# Side-chain replacements in a minibinder against an ArsR family regulator

The starting design is a helical minibinder of 93 residues, modelled with its third helix lying against an ArsR family transcriptional regulator from Methanosarcina.

Target sequence: MTPEEAAKRKQEWVSKMKREGKMKEDMTEDHRACLNALQNPVRRNILKALVEHKKSLEKIKDELKLTDSQASYNLNMLESTLCIEKEDSEGTIYYVLTPRGEGYMENVELKK

Starting binder sequence: MSIKSFAKSVARKFLKDEKTIEKAGSKTASKVKKYLKENPNDEVDKELLADMVSDGILVFASPYGVKAKDVQKEVRKELDKLSSEEIKKMARQ

Folding the sequences together gives this model.
């Protein structure tokens, strides 16, 4: 996928999120909240785990060795900042990176 | 001890303004209470509380350049002084 195609897809996604009321027109506070969320190493590791493909809750917990409560809280935080979303596939819930989550993985050094 | 008081004690290591410290404590207590109300079956442990308290403090500390890793380190250090039962009581107050 070209950088131009990726940028267009992200812009279309942003427009959709704003229409659905999930993202504010003034992005200053939203941006700060997202950056704070991404400083947490547990949440960065979740994003890294989702780079290649979607994963179920149980798969994420197993790979990162998270307790039920750690997983629930940190996935909720990533959803609320629109870095991931749920996908229901034949009765199984998967987490997948959104274009925002993909962009953070590409443009922000998550290892620091 | 309450979540608010605990969060304020940690926030004082990063913030000097008492009004801001009070806000950090109140925000943290509100976040913990809201989360547990929405997730009543979740077990409260040190790891979960460390994440929630750190997040609450960072809302007010991050504009001053305070890093999440530093806040998390201090929160965990202070939580290590409490037993599992004290942590559960603090979170459920």
């Amino acid at each position: 996928m070209t950088p131009e195609e990726a940028a267009k897809r992200k812009q279309e996604w942003v427009s959709k999120m704003k229409r659905e009321g999930k993202m504010k027109e003034d992005m200053t506070e939203d941006h700060r909240a997202c950056l704070n969320a991404l400083q947490n190493p547990v949440r960065r590791n979740i994003l890294k785990a989702l780079v290649e493909h979607k994963k179920s809750l149980e798969k994420i917990k197993d790979e990162l060795k998270l307790t039920d409560s750690q997983a629930s809280y940190n996935l909720n935080m990533l959803e609320s900042t629109l870095c991931i979303e749920k996908e229901d596939s034949e009765g199984t819930i998967y987490y997948v990176l959104t274009p925002r989550g993909e962009g953070y993985m590409e443009n922000v050094e998550l290892k620091k | 001890m309450s979540i608010k008081s605990f969060a304020k004690s940690v926030a004082r290591k990063f913030l000097k303004d008492e009004k801001t410290i009070e806000k950090a404590g109140s925000k943290t207590a509100s976040k913990v209470k809201k989360y547990l109300k929405e997730n009543p079956n979740d077990e409260v442990d040190k790891e979960l509380l460390a994440d929630m308290v750190s997040d609450g403090i960072l809302v007010f500390a991050s504009p001053y350049g305070v890093k999440a890793k530093d806040v998390q380190k201090e929160v965990r250090k202070e939580l290590d002084k409490l037993s599992s039962e004290e942590i559960k009581k603090m979170a459920r107050q």

Binder Leu48, Asp51, Met52 and Asp55 of helix 3, with Tyr35 of helix 2, surround target Tyr73. Asp51 also hydrogen bonds to target Asn40 and Asn74, and Asp55 forms a salt bridge with target Arg43. The loop before helix 3 meets target Ser69, while binder Ala68 in helix 4 rests against target Gln39.

All structures and effects on binding described here come from computation rather than experiment. Each mutant is built on, and compared with, the best design so far, called the incumbent.

## Helix 4 and the helix 3 face

K69E, in helix 4, probably improves binding. Neither lysine nor glutamate at this binder position holds a steady contact with the target in this comparison, so direct contacts do not explain the gain, although the charge reversal could act at longer range. The mutant becomes the incumbent.

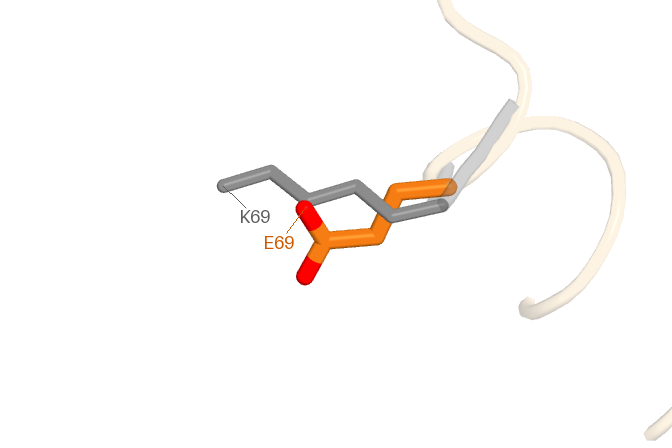
Close-up of K69E, with the old side chain gray and the new one orange; target residues, blue in close-ups, are too distant to appear here. Here and below, any dashes link polar atoms that lie close in one sampled model; the text follows the consensus of the predictions, so the two can differ.

If M52E is made, the binder is predicted to bind the target far worse. Met52 in helix 3 lies against target Tyr73, whereas the glutamate mutant cannot be placed reliably on the target. Burying a carboxylate beside the aromatic ring is presumably costly, and methionine stays.

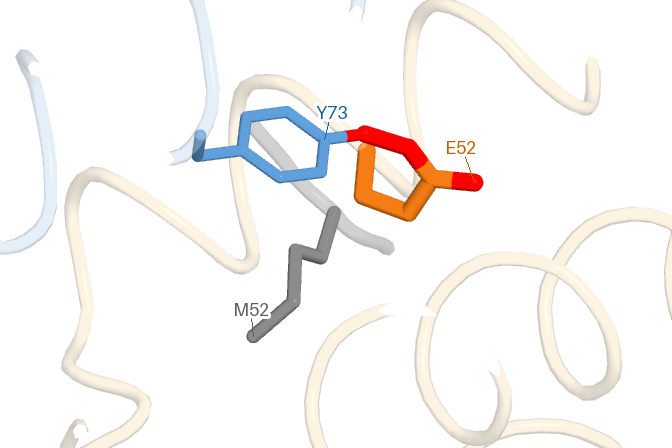
M52E beside target Tyr73.

Scoring of E47D with L48K against the target places the pair far below the incumbent. In helix 3, Glu47 originally touches target Gln70, and Leu48 touches target Ser69 and Tyr73; the mutant has no dependable bound arrangement. A charge in place of the nonpolar leucine is a plausible cause, but the two replacements are not tested separately.

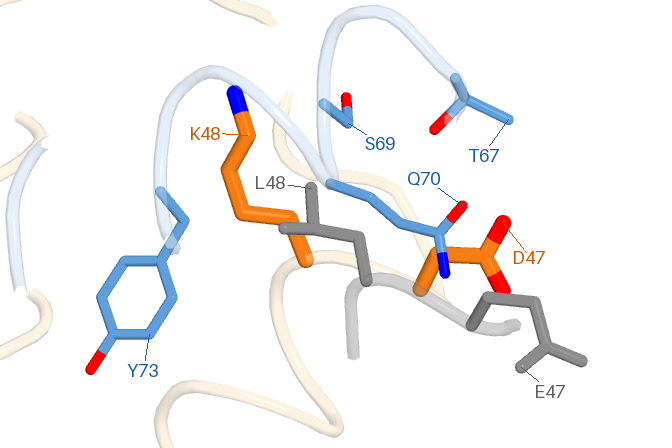
E47D and L48K with target Thr67, Ser69, Gln70 and Tyr73.

The short version for M52Y: likely much worse binding. The methionine contact with target Tyr73 gives way to an uncertain complex. Although aromatic rings can stack, a rigid, bulky tyrosine may not fit the space that flexible methionine occupies.

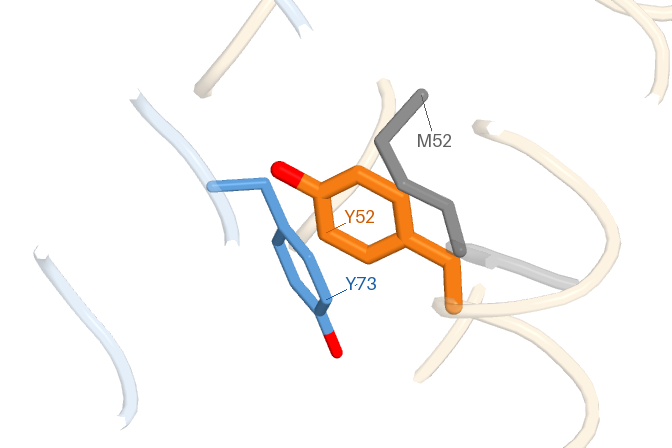
M52Y next to target Tyr73.

## The connecting loop and the surroundings of target Tyr73

The E43N mutant and the incumbent are predicted to bind about equally. Both glutamate and asparagine at this loop position hydrogen bond to target Ser69 through the binder's backbone, which probably explains why side-chain length and charge matter little. Glu43 is retained.

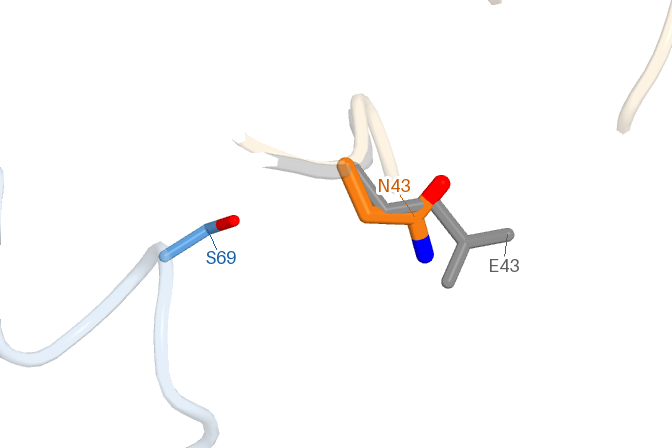
E43N beside target Ser69.

D51H together with M52L probably impairs binding severely. Asp51 hydrogen bonds to target Asn40 and Asn74, and both original residues lean on target Tyr73, but the mutant finds no well-defined position. Histidine may disturb the polar contacts, or leucine may fit the ring poorly; their effects cannot be separated.

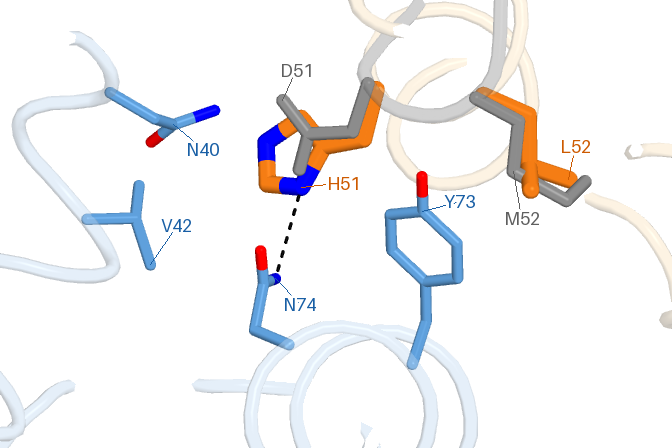
D51H and M52L with target Asn40, Val42, Tyr73 and Asn74.

If D55W is made, the binder is expected to bind the target about equally well. Asp55 pairs with target Arg43 and hydrogen bonds to target Tyr73. Tryptophan instead lies against target Ala33, Asn36, Ala37 and Met77, with a hydrogen bond to the Ala33 backbone.

The binder shifts, so that its Lys27 forms a salt bridge with target Glu29 and its Lys31 reaches target Asn76 and Met77. Meanwhile, binder Tyr35 loses its hydrogen bond to target Ser72, and binder Asp42 and Glu43 release target Ser69. Gains and losses appear to cancel, and Asp55 stays.

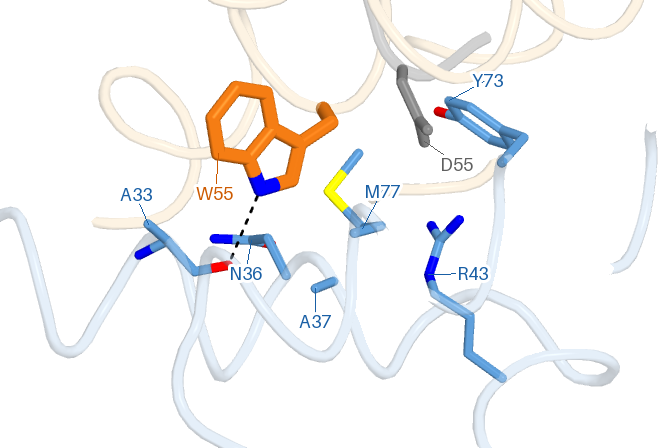
D55W among target Ala33, Asn36, Ala37, Arg43, Tyr73 and Met77.

Scoring of D42K with M52R puts the mutant far below the incumbent. Beforehand, Asp42 in the loop touches target Ser69 and Met52 touches target Tyr73; afterward, no reliable complex emerges. A charged arginine beside the ring would be consistent with the M52E result, although the lysine may also contribute.

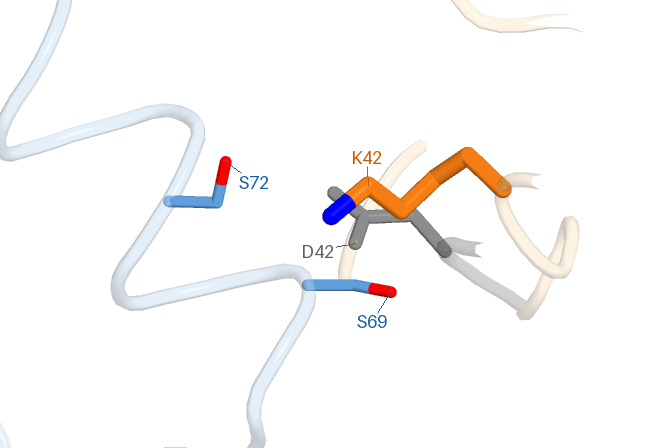
D42K near target Ser69 and Ser72.

The short version for D45S: likely worse binding. Asp45 in the loop only grazes target Thr67, and serine makes no lasting contact. The mutant also loses the bond from binder Tyr35 to target Ser72 and the contacts of binder Asp42 and Glu43 with target Ser69. Aspartate may therefore help to position the loop.

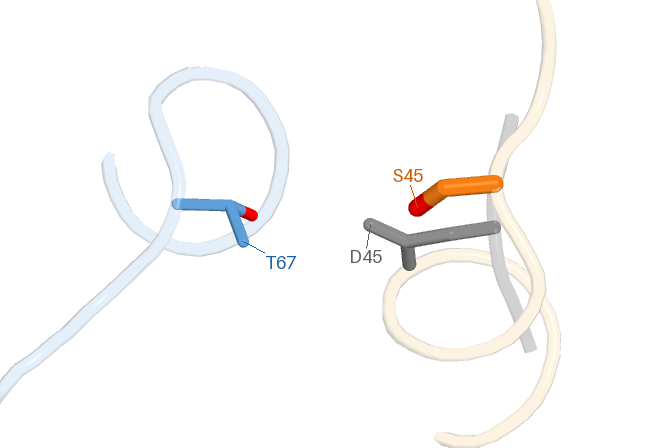
D45S near target Thr67.

Set against the incumbent, the mutant carrying D51F and M52D is predicted to bind far more weakly. The original pair contacts target Asn40, Tyr73 and Asn74, whereas the mutant's placement is too uncertain to assign contacts. Phenylalanine cannot reproduce the hydrogen bonds of Asp51, and aspartate puts a charge where Met52 is nonpolar. Either could be responsible.

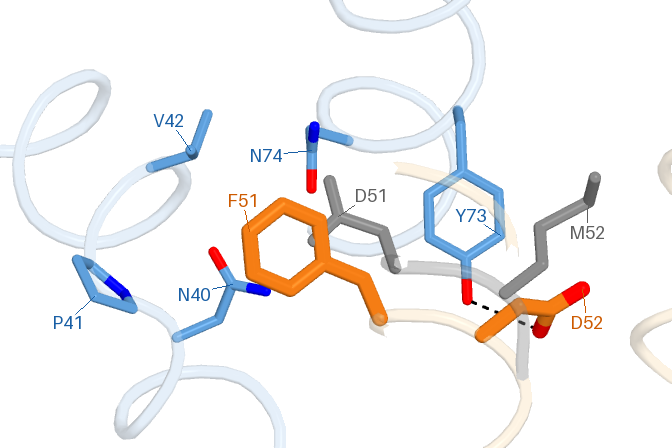
D51F and M52D with target Asn40, Pro41, Val42, Tyr73 and Asn74.

M52I probably makes little difference to binding. Like methionine, isoleucine sits against target Tyr73, suggesting that a nonpolar side chain of moderate size suffices. The bond from binder Tyr35 to target Ser72 and the contact of binder Asp42 with target Ser69 lapse without evident net cost. Met52 remains.

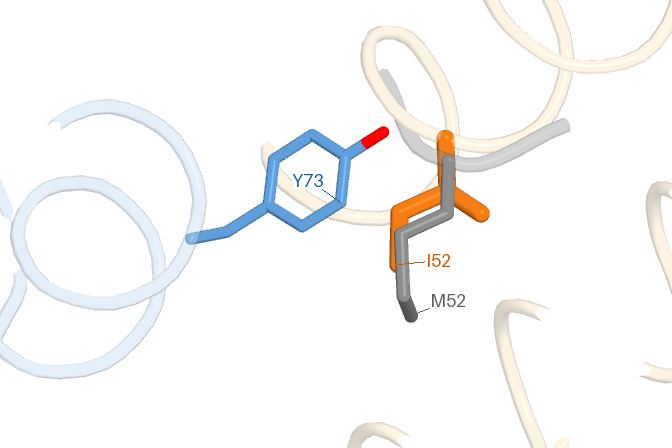
M52I beside target Tyr73.

If D51R is made, the binder is predicted to bind the target far worse. Aspartate accepts hydrogen bonds from target Asn40 and Asn74, while the arginine mutant yields no trustworthy complex. Arginine is much longer, is a hydrogen-bond donor, and brings positive charge near target Arg43, any of which may be unfavorable here.

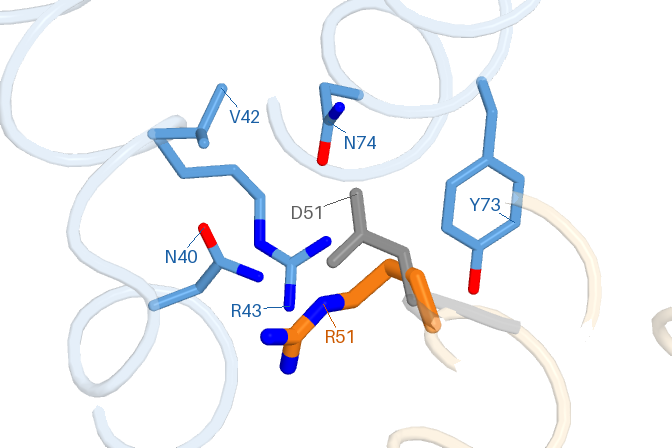
D51R with target Asn40, Val42, Arg43, Tyr73 and Asn74.

## The edge facing target Ser69 and Gln70

Scoring of I3L with D42E places the mutant above the incumbent, and both replacements are carried forward. Binder position 3, in helix 1, has no persistent target contact with either side chain, and Glu42 rests on target Ser69 as aspartate does. Elsewhere, binder Leu58 gains contact with target Gln39, while binder Tyr35 loses its bond to target Ser72. The added packing may help, but neither replacement can be credited alone.

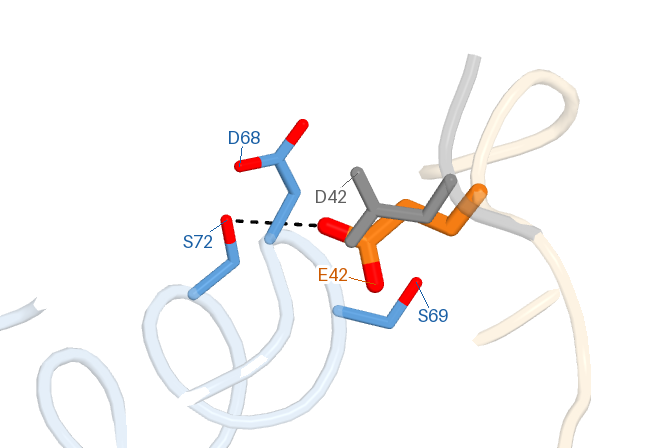
D42E with target Asp68, Ser69 and Ser72.

The short version for E47S: likely no change. Serine preserves the contact that glutamate makes with target Gln70, so this helix 3 position seems to need neither a long side chain nor a charge. The incumbent keeps Glu47.

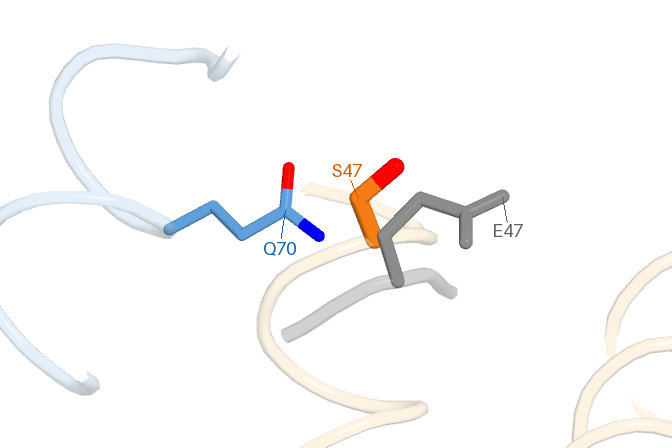
E47S beside target Gln70.

Compared with the incumbent, the E43D mutant is expected to bind about the same. The hydrogen bond from the binder's backbone to target Ser69 survives the shorter side chain, as it does with asparagine. The replacement is not adopted.

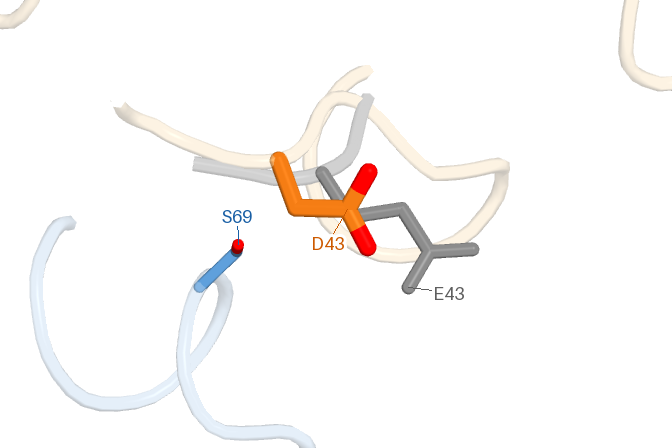
E43D next to target Ser69.

E42N probably makes no appreciable difference to binding. Glutamate rests against target Ser69, whereas asparagine only brushes target Ser69 and Ser72. A negative charge thus appears dispensable at this loop position, and the incumbent is unchanged.

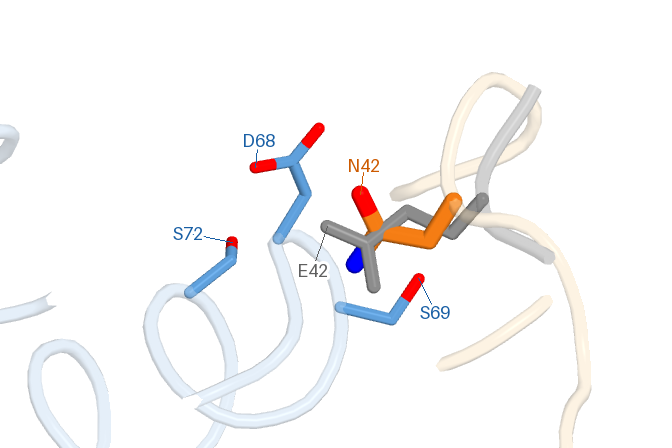
E42N with target Asp68, Ser69 and Ser72.

If E42I is made, the binder is predicted to bind the target better, and this mutant becomes the incumbent. Isoleucine contacts target Ser69 just as glutamate does, so no new partner at this position explains the gain. A branched, nonpolar side chain may fit more snugly, or shed water more easily, than glutamate or asparagine.

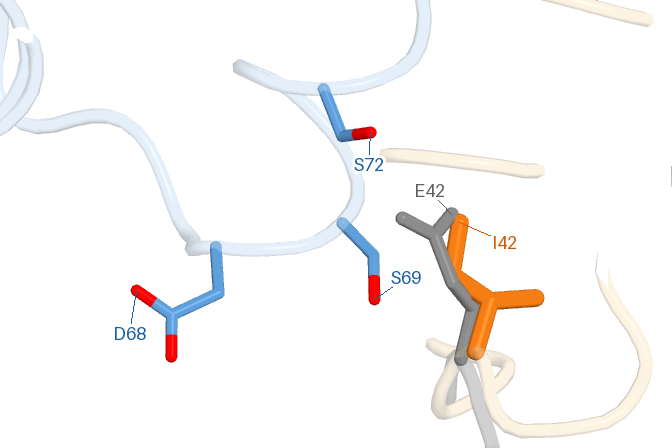
E42I with target Asp68, Ser69 and Ser72.

## The interface as a whole

The best design carries I3L, D42I and K69E relative to the start and is predicted to bind far better than the starting design.

Final binder sequence: MSLKSFAKSVARKFLKDEKTIEKAGSKTASKVKKYLKENPNIEVDKELLADMVSDGILVFASPYGVKAEDVQKEVRKELDKLSSEEIKKMARQ

Its interface is modelled with confidence. Binder Glu69 now forms a salt bridge with target Arg44 and, with binder Gln72, lies against target Pro41, offering a possible reason for the benefit of K69E. Binder Asp51 hydrogen bonds to target Gln70 and Asn74, binder Asp55 to target Asn40 and Tyr73, and binder Asp45 to target Thr67.

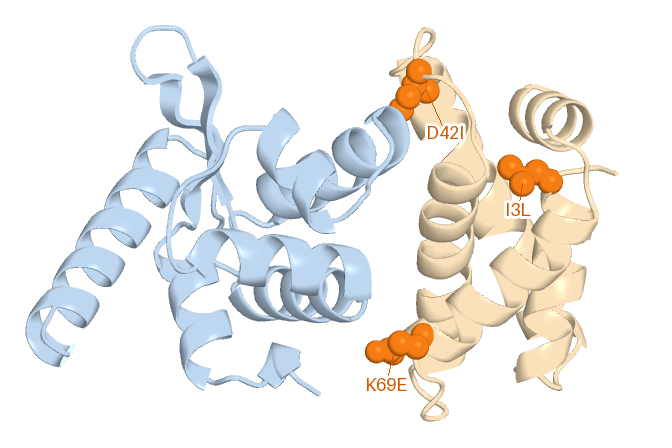
The final complex, with the target pale blue, the binder pale orange and side chains that differ from the start as orange spheres.

The predictions favor a binder that surrounds target Tyr73 with its own Tyr35, Leu48, Asp51, Met52 and Asp55. Binder position 52 suits a medium-sized nonpolar residue, methionine or isoleucine, and position 51 suits a short hydrogen-bond acceptor, aspartate. Position 55 accepts either aspartate, paired with target Arg43, or tryptophan in a shifted arrangement.

Around this center, the predictions favor isoleucine at binder position 42, aspartate at 45 and glutamate at 69, opposite target Arg44. Binder positions 43 and 47 tolerate the polar alternatives tried singly. The replacements to avoid are glutamate or tyrosine at 52, arginine at 51 and serine at 45. On the weaker evidence of paired replacements, the predictions also discourage other charges at 52, aromatic rings at 51 and lysine at 48.